Biochemist: What surface does this minibinder cover?

Structural biologist: A mostly helical face of a two-component response regulator from an unclassified Synechococcus, with a hydrophobic patch flanked by charged residues. Every structure and binding effect we discuss is computed, not measured.

Biochemist: Here is the target: MLSCDSIQSTKAALMSANPILIVDDDPRIRSALQVELDELGISSCFFDNAFDLIDYASANPSAGIFVDLLLPQMNGIDCVKRLRLLGYKGCVFVCTSLCDGDIKKQALDAGATDYFVKSDLFNDLEKIVSSCFVSA

And the 85-residue starting design: NEEEEEERDEEFIRILAAAFPRRLRRRAKTAEEFRERVPELIEAAIEMVRKFAESEEEFERLKESLLEELRGIIEEIREEIERRQ

The predicted pose of the binder on its target:
Amino acid sequence: MLSCDSIQSTKAALMSANPILIVDDDPRIRSALQVELDELGISSCFFDNAFDLIDYASANPSAGIFVDLLLPQMNGIDCVKRLRLLGYKGCVFVCTSLCDGDIKKQALDAGATDYFVKSDLFNDLEKIVSSCFVSA
Amino acid sequence: NEEEEEERDEEFIRILAAAFPRRLRRRAKTAEEFRERVPELIEAAIEMVRKFAESEEEFERLKESLLEELRGIIEEIREEIERRQ
């Protein structure tokens, strides 16, 4: 029964892929994203603060990181700086509520791979996330 | 503060609404499928609002905001599907 095992192996491989890491301090946003990522079958880990995200990323493999700009204590741009200083090589995306060219420049200067308005992220989630898997 | 809380609520509603086009387009290719899937997807989004609302007043306010955001999106997709029929 090789074909049945092959199908189950494909699903298991997707669930065992290195997770996308996401930090946002609003539990409603985390819950909404989890629903969407679960629908796509994409492995993910969620954090409500930058320190726990950085600790995880330093100790574990990951496919990429999405960082909310507005976080308590350590904002998303400072989180990116810290990740890059610690040697994180993967994709790091800064996410925010509103488009702002100055913020985009600051995020890219800090080492972010790109900058997204969150509504665009949700609208194009599969496309954006697949770029992380390609980089890994 | 009150302004920051309003901004967070607006972001939450915008995010729920932004996910709607992708979910609907994946599940509805015809006008018949559209009519069947739209109520189901609306109820799922309302349930997300209910899950986090701290009072009935807050729930009704956020639900109204969500439905207002979804109205334009739903009409746009309906026209898109009908144009292809």

How do they fit together?

Structural biologist: The binder's first helix lays F12, I15 and A19 along the target's R28, I29 and F122, with salt bridges at either end. From its second helix, M48, K51 and F52 gather around the target's S31. Mutations are always in the binder, each mutant built on and compared with the best design so far.

Biochemist: How does P21D/F52L change affinity for the target?

Structural biologist: The prediction is a sharp fall. In the first helix, P21 grazes the target's N123, while aspartate finds no lasting partner. Leucine at 52 keeps the target's R28 and S31 but loses P27. This pair alone cannot assign the blame.

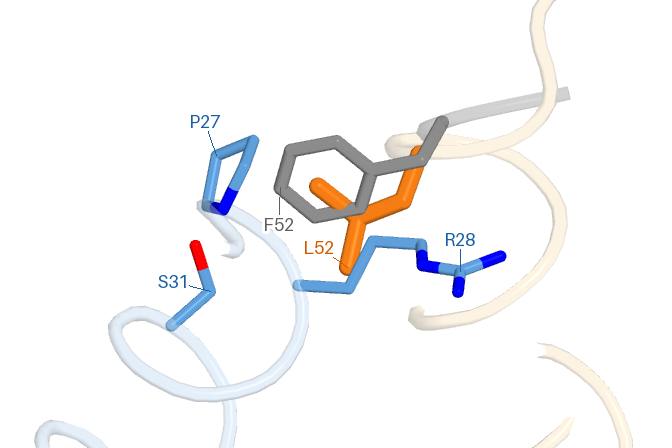
F52L beside the target's P27, R28 and S31, with the old side chain gray, the new one orange and target residues blue. The close-ups each come from a single predicted structure, whose polar contacts are dashed; some don't hold up in repeat predictions, and the text doesn't count them.

Biochemist: Is F12E something I'd regret ordering?

Structural biologist: Probably; predicted binding is far worse. F12 rests against the target's R28 and I29, and with glutamate the binder cannot be placed reliably. A charge is presumably a poor substitute for that broad nonpolar ring.

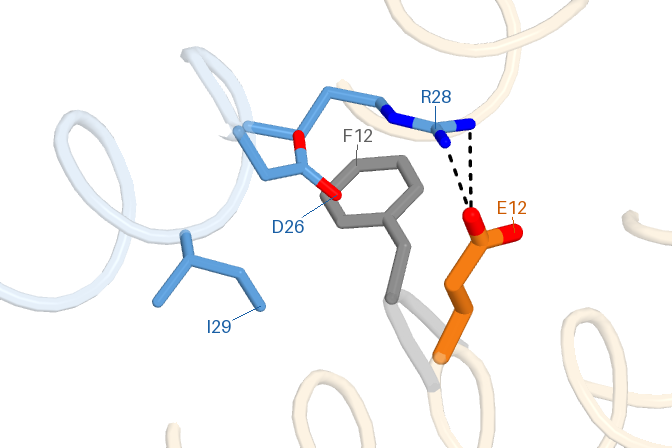
F12E with the target's D26, R28 and I29.

Biochemist: So if I introduce M48L/F52H, does binding go down?

Structural biologist: No, it is expected to hold steady. Leucine keeps methionine's contact with the target's S31 and adds A32. Histidine covers the target's P27, R28 and S31 as phenylalanine does, and hydrogen-bonds to S31, while the binder's K51 stops doing so. The starting design stays.

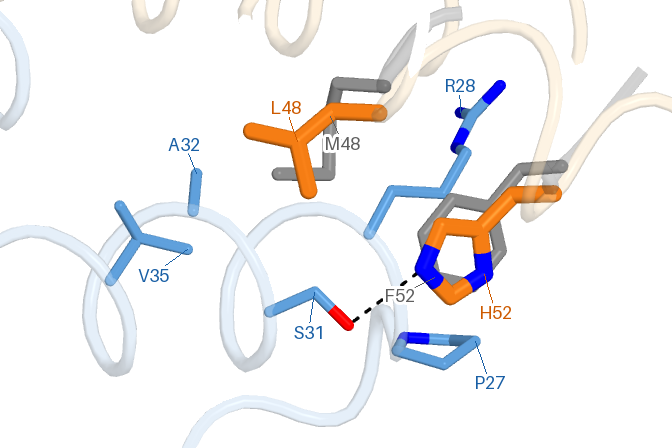
M48L/F52H with the target's P27, R28, S31, A32 and V35.

Biochemist: Does F52L alone reduce affinity?

Structural biologist: Yes, computed affinity drops steeply, without any help from P21D. Leucine again misses the target's P27, the binder's K51 loses its hydrogen bond, and M48 shifts from the target's S31 to V35. A flat ring may fit here better than a branched chain.

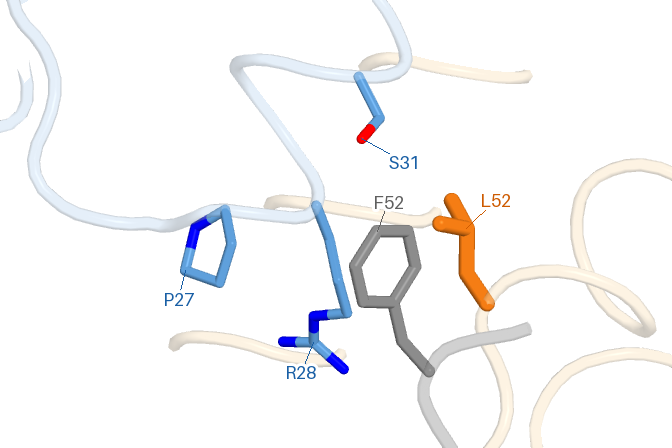
F52L with the target's P27, R28 and S31.

Biochemist: What does L62S do to affinity?

Structural biologist: It probably leaves it unchanged. L62, in the third helix, only brushes the target's R28, and serine makes no persistent contact. The binder's R8 also loses its hydrogen bond to the R28 backbone, apparently at little cost.

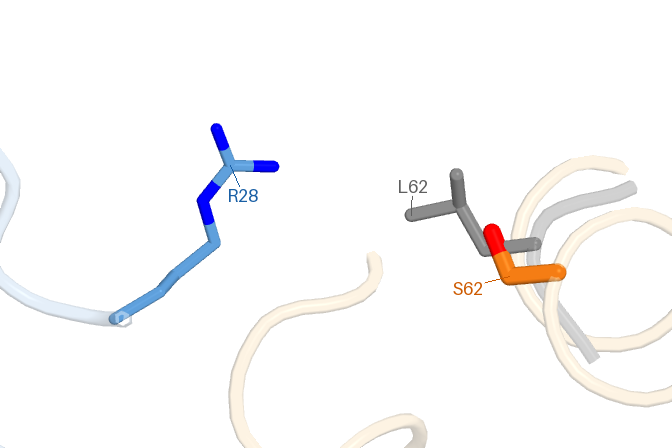
L62S near the target's R28.

Biochemist: Would I regret ordering R14I/R26Y?

Structural biologist: Probably; modelled binding is much weaker. The binder's R14 leans on the target's S119, and R26 skims E39 and L40. Neither replacement holds a contact. Removing two positive charges may hurt against this acidic target, though their effects can't be separated.

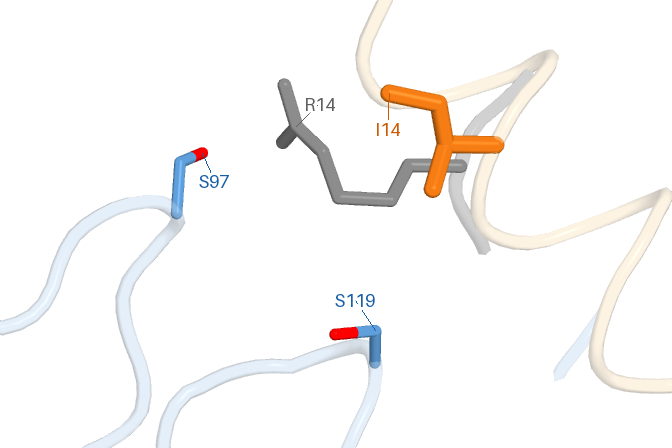
R14I with the target's S97 and S119.

Biochemist: If I introduce E11L/F52S, does binding go down?

Structural biologist: Yes, heavily, by prediction. E11 forms a salt bridge with the target's K118 and a hydrogen bond with S97; leucine can make neither and simply touches S97. Serine at 52 retains only the target's R28. Either loss could be responsible.

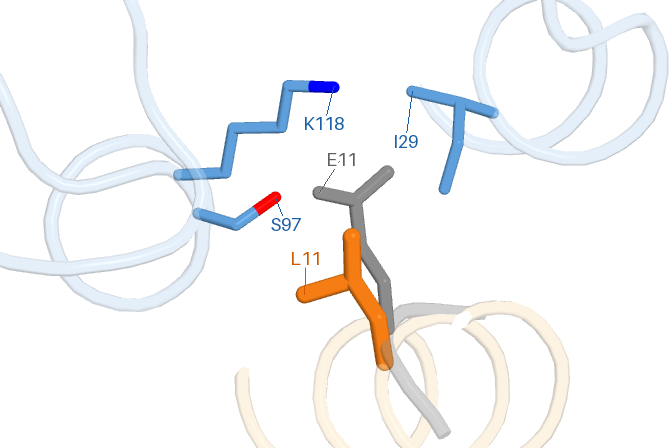
E11L with the target's I29, S97 and K118.

Biochemist: Does E11D/A18V reduce affinity?

Structural biologist: Yes, predicted affinity decreases. Aspartate still hydrogen-bonds to the target's S97 but seems too short to reach K118. Further along the first helix, valine trades alanine's contact with the target's S119 for F122 and N123. The binder's F12 also slips off the target's I29, so several explanations remain.

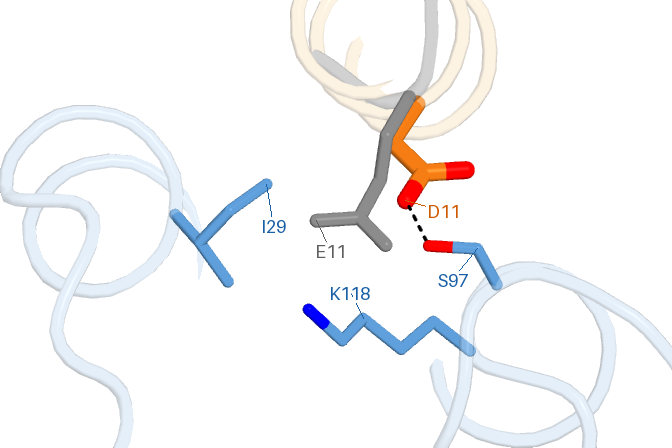
E11D with the target's I29, S97 and K118.

Biochemist: How does A18M change affinity?

Structural biologist: It probably lowers it. Alanine sits against the target's S119, whereas methionine only glances off S119, F122 and N123. The binder's arginines rearrange, with R22 and R23 each losing a salt bridge and R26 gaining one. I infer there is little room for bulk at 18.

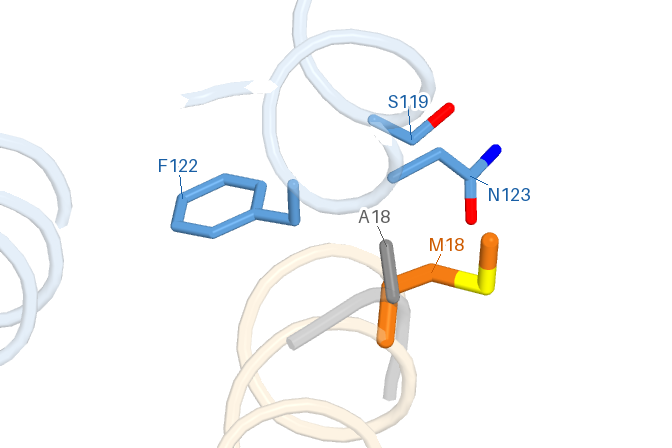
A18M with the target's S119, F122 and N123.

Biochemist: Would A19G be an order to regret?

Structural biologist: Not really; computed binding is about the same. Glycine gives up most of alanine's contact with the target's E36 and F122. However, the binder's A18 now reaches F122 and its R22 meets the target's L40, which may compensate. A19 stays.

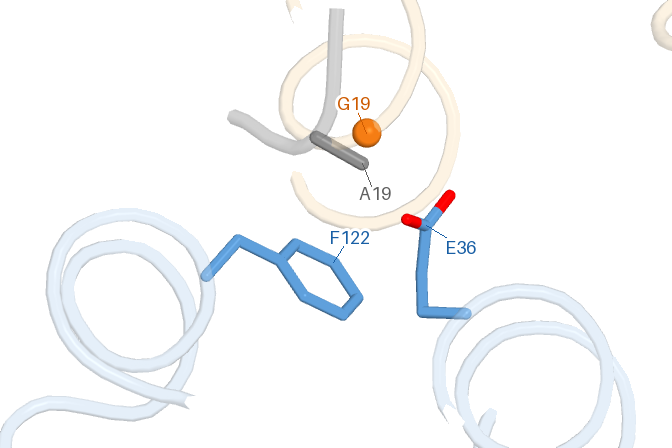
A19G with the target's E36 and F122.

Biochemist: And with A18R/R26Y, does binding go down?

Structural biologist: Yes, a large drop is predicted. Arginine at 18 hardly reaches the target's S119, and tyrosine swaps faint contacts with the target's E39 and L40 for an equally faint one with D124. That fits crowding at 18, but R26Y could contribute too.

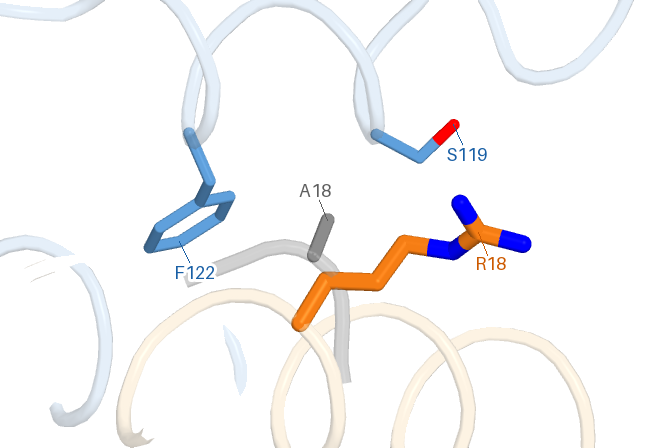
A18R with the target's S119 and F122.

Biochemist: Does F12P reduce affinity?

Structural biologist: Yes, drastically in the prediction, and no dependable binding arrangement emerges. Proline removes the ring lying against the target's R28 and I29 and may distort the helix as well. Together with F12E, this suggests the ring is an anchor.

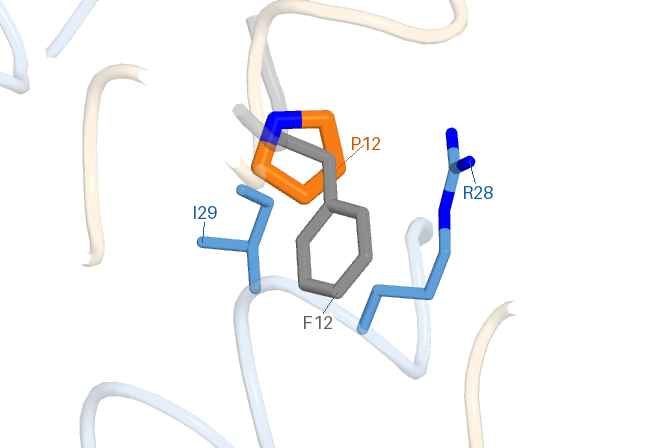
F12P with the target's R28 and I29.

Biochemist: How does I15V change affinity?

Structural biologist: It probably raises it, making this the best design so far. Valine touches the same target residues, I29, K118 and F122. Elsewhere, the binder's M48 gains the target's V35, and E11 loses its hydrogen bond to S97. One less carbon may let the helix settle better, though the contacts don't establish that.

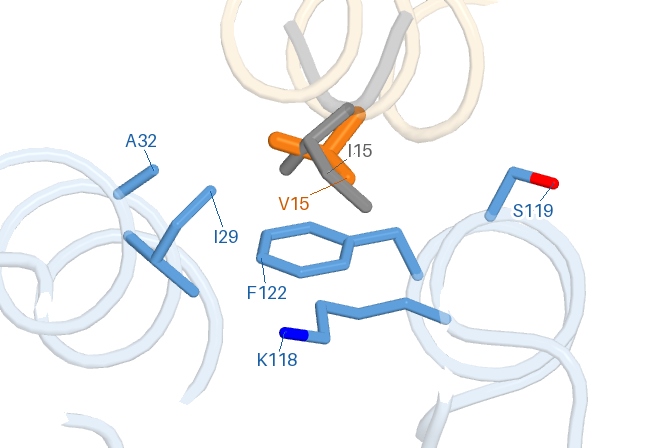
I15V with the target's I29, A32, K118, S119 and F122.

Biochemist: With V15 in place, would I regret ordering F52H?

Structural biologist: Not really; expected binding is unchanged, so F52 stays. Histidine loses the target's P27, keeps R28 and S31, and hydrogen-bonds to S31. Leucine also loses P27 yet fares far worse, so the flat ring or the new bond may make the difference.

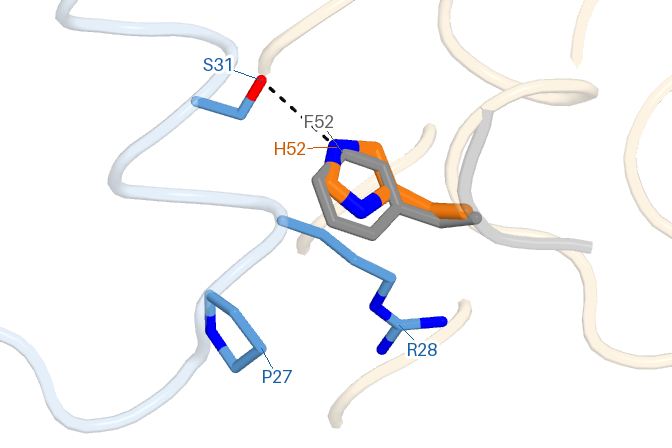
F52H with the target's P27, R28 and S31.

Biochemist: If I introduce R23Y, does binding go down?

Structural biologist: Yes, modelled binding drops. Tyrosine lies against the target's V35, E36 and E39 and hydrogen-bonds to E36, but arginine's salt bridge to E36 is gone. The binder's M48 and K51 lose contacts too. Charge seems worth more here than added surface.

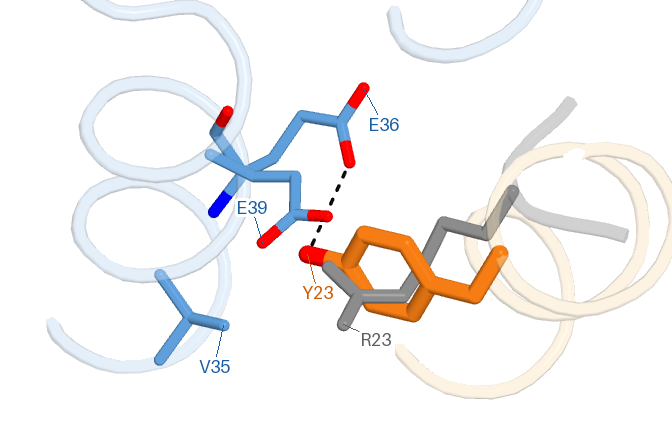
R23Y with the target's V35, E36 and E39.

Biochemist: Does R27K/F52R reduce affinity?

Structural biologist: Yes, predicted affinity falls a long way. Lysine scarcely reaches the target's E39, with which R27 forms a salt bridge. Arginine at 52 touches the target's P27 and R28 and hydrogen-bonds to S31, but puts positive charge beside R28. Repulsion is plausible, though neither mutation is isolated.

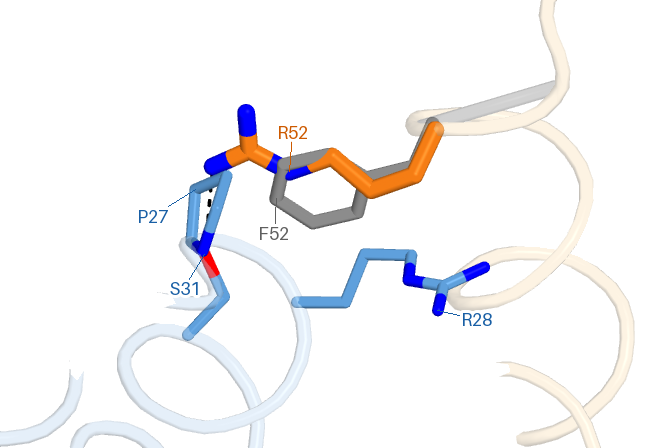
F52R with the target's P27, R28 and S31.

Biochemist: What does M48L alone do to affinity?

Structural biologist: It probably leaves it unchanged. Leucine exchanges methionine's contacts with the target's S31 and V35 for A32, and the binder's K51 loses its hydrogen bond. Either nonpolar side chain appears to serve, and M48 stays.

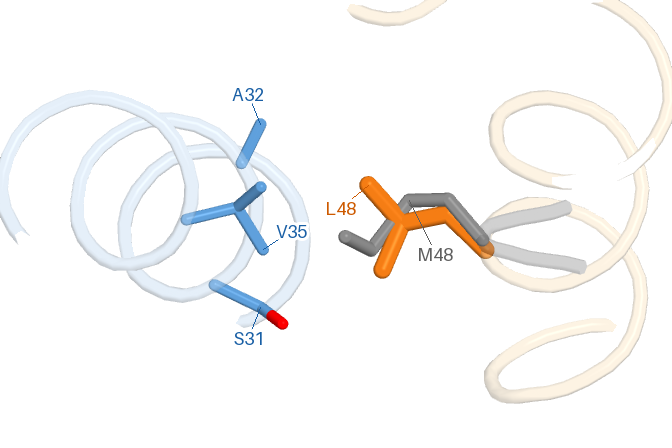
M48L with the target's S31, A32 and V35.

Biochemist: Is R27Q/E69K something I'd regret ordering?

Structural biologist: No, predicted binding improves, and both mutations are kept. Glutamine gives up the salt bridge to the target's E39, but the binder's R26 forms one instead and R23 also meets E39. Position 69, in the third helix, makes no lasting target contact with either residue. The pair's net gain in positive charge may suit this target, but neither mutation can be credited alone.

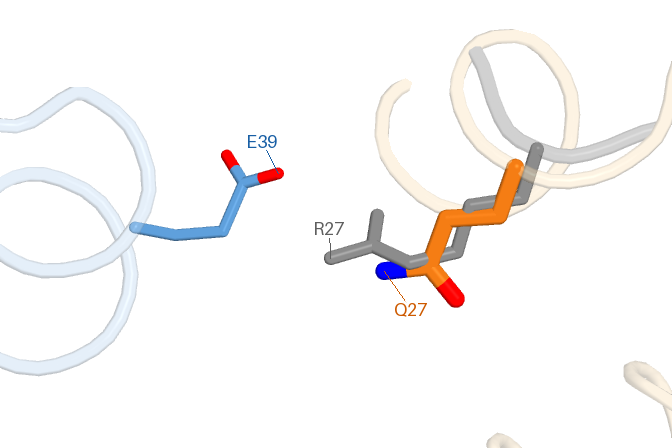
R27Q beside the target's E39.

Biochemist: Which design comes out best overall?

Structural biologist: The one carrying I15V/R27Q/E69K, predicted to bind far better than the start, with a confidently modelled interface: NEEEEEERDEEFIRVLAAAFPRRLRRQAKTAEEFRERVPELIEAAIEMVRKFAESEEEFERLKESLLEKLRGIIEEIREEIERRQ

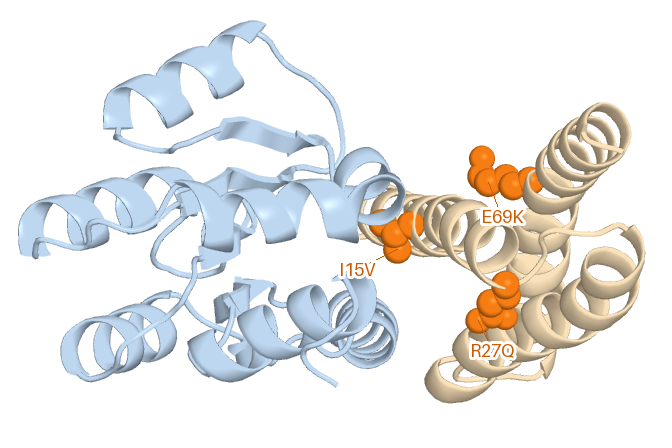
The whole final complex, with the target pale blue, the binder pale orange and side chains that differ from the start as orange spheres.

Biochemist: So what does this target want from a binder?

Structural biologist: The predictions favor a compact nonpolar center: phenylalanine at binder position 12 against the target's R28, valine at 15 against I29, K118 and F122, and small residues at 18 and 19. Beside the target's S31, they favor phenylalanine or histidine at 52 and methionine or leucine at 48.

Around that center, the favored design matches charges. The binder's R8 pairs with the target's D25 and D26, D9 with R28, and E11 with K118, while its R22, R23 and R26 face the acidic patch of E36, E39 and E126. The predictions argue against losing the ring at 12 or 52, adding bulk at 18, or trading the charge at 23 for an aromatic side chain, even one that touches more of the target.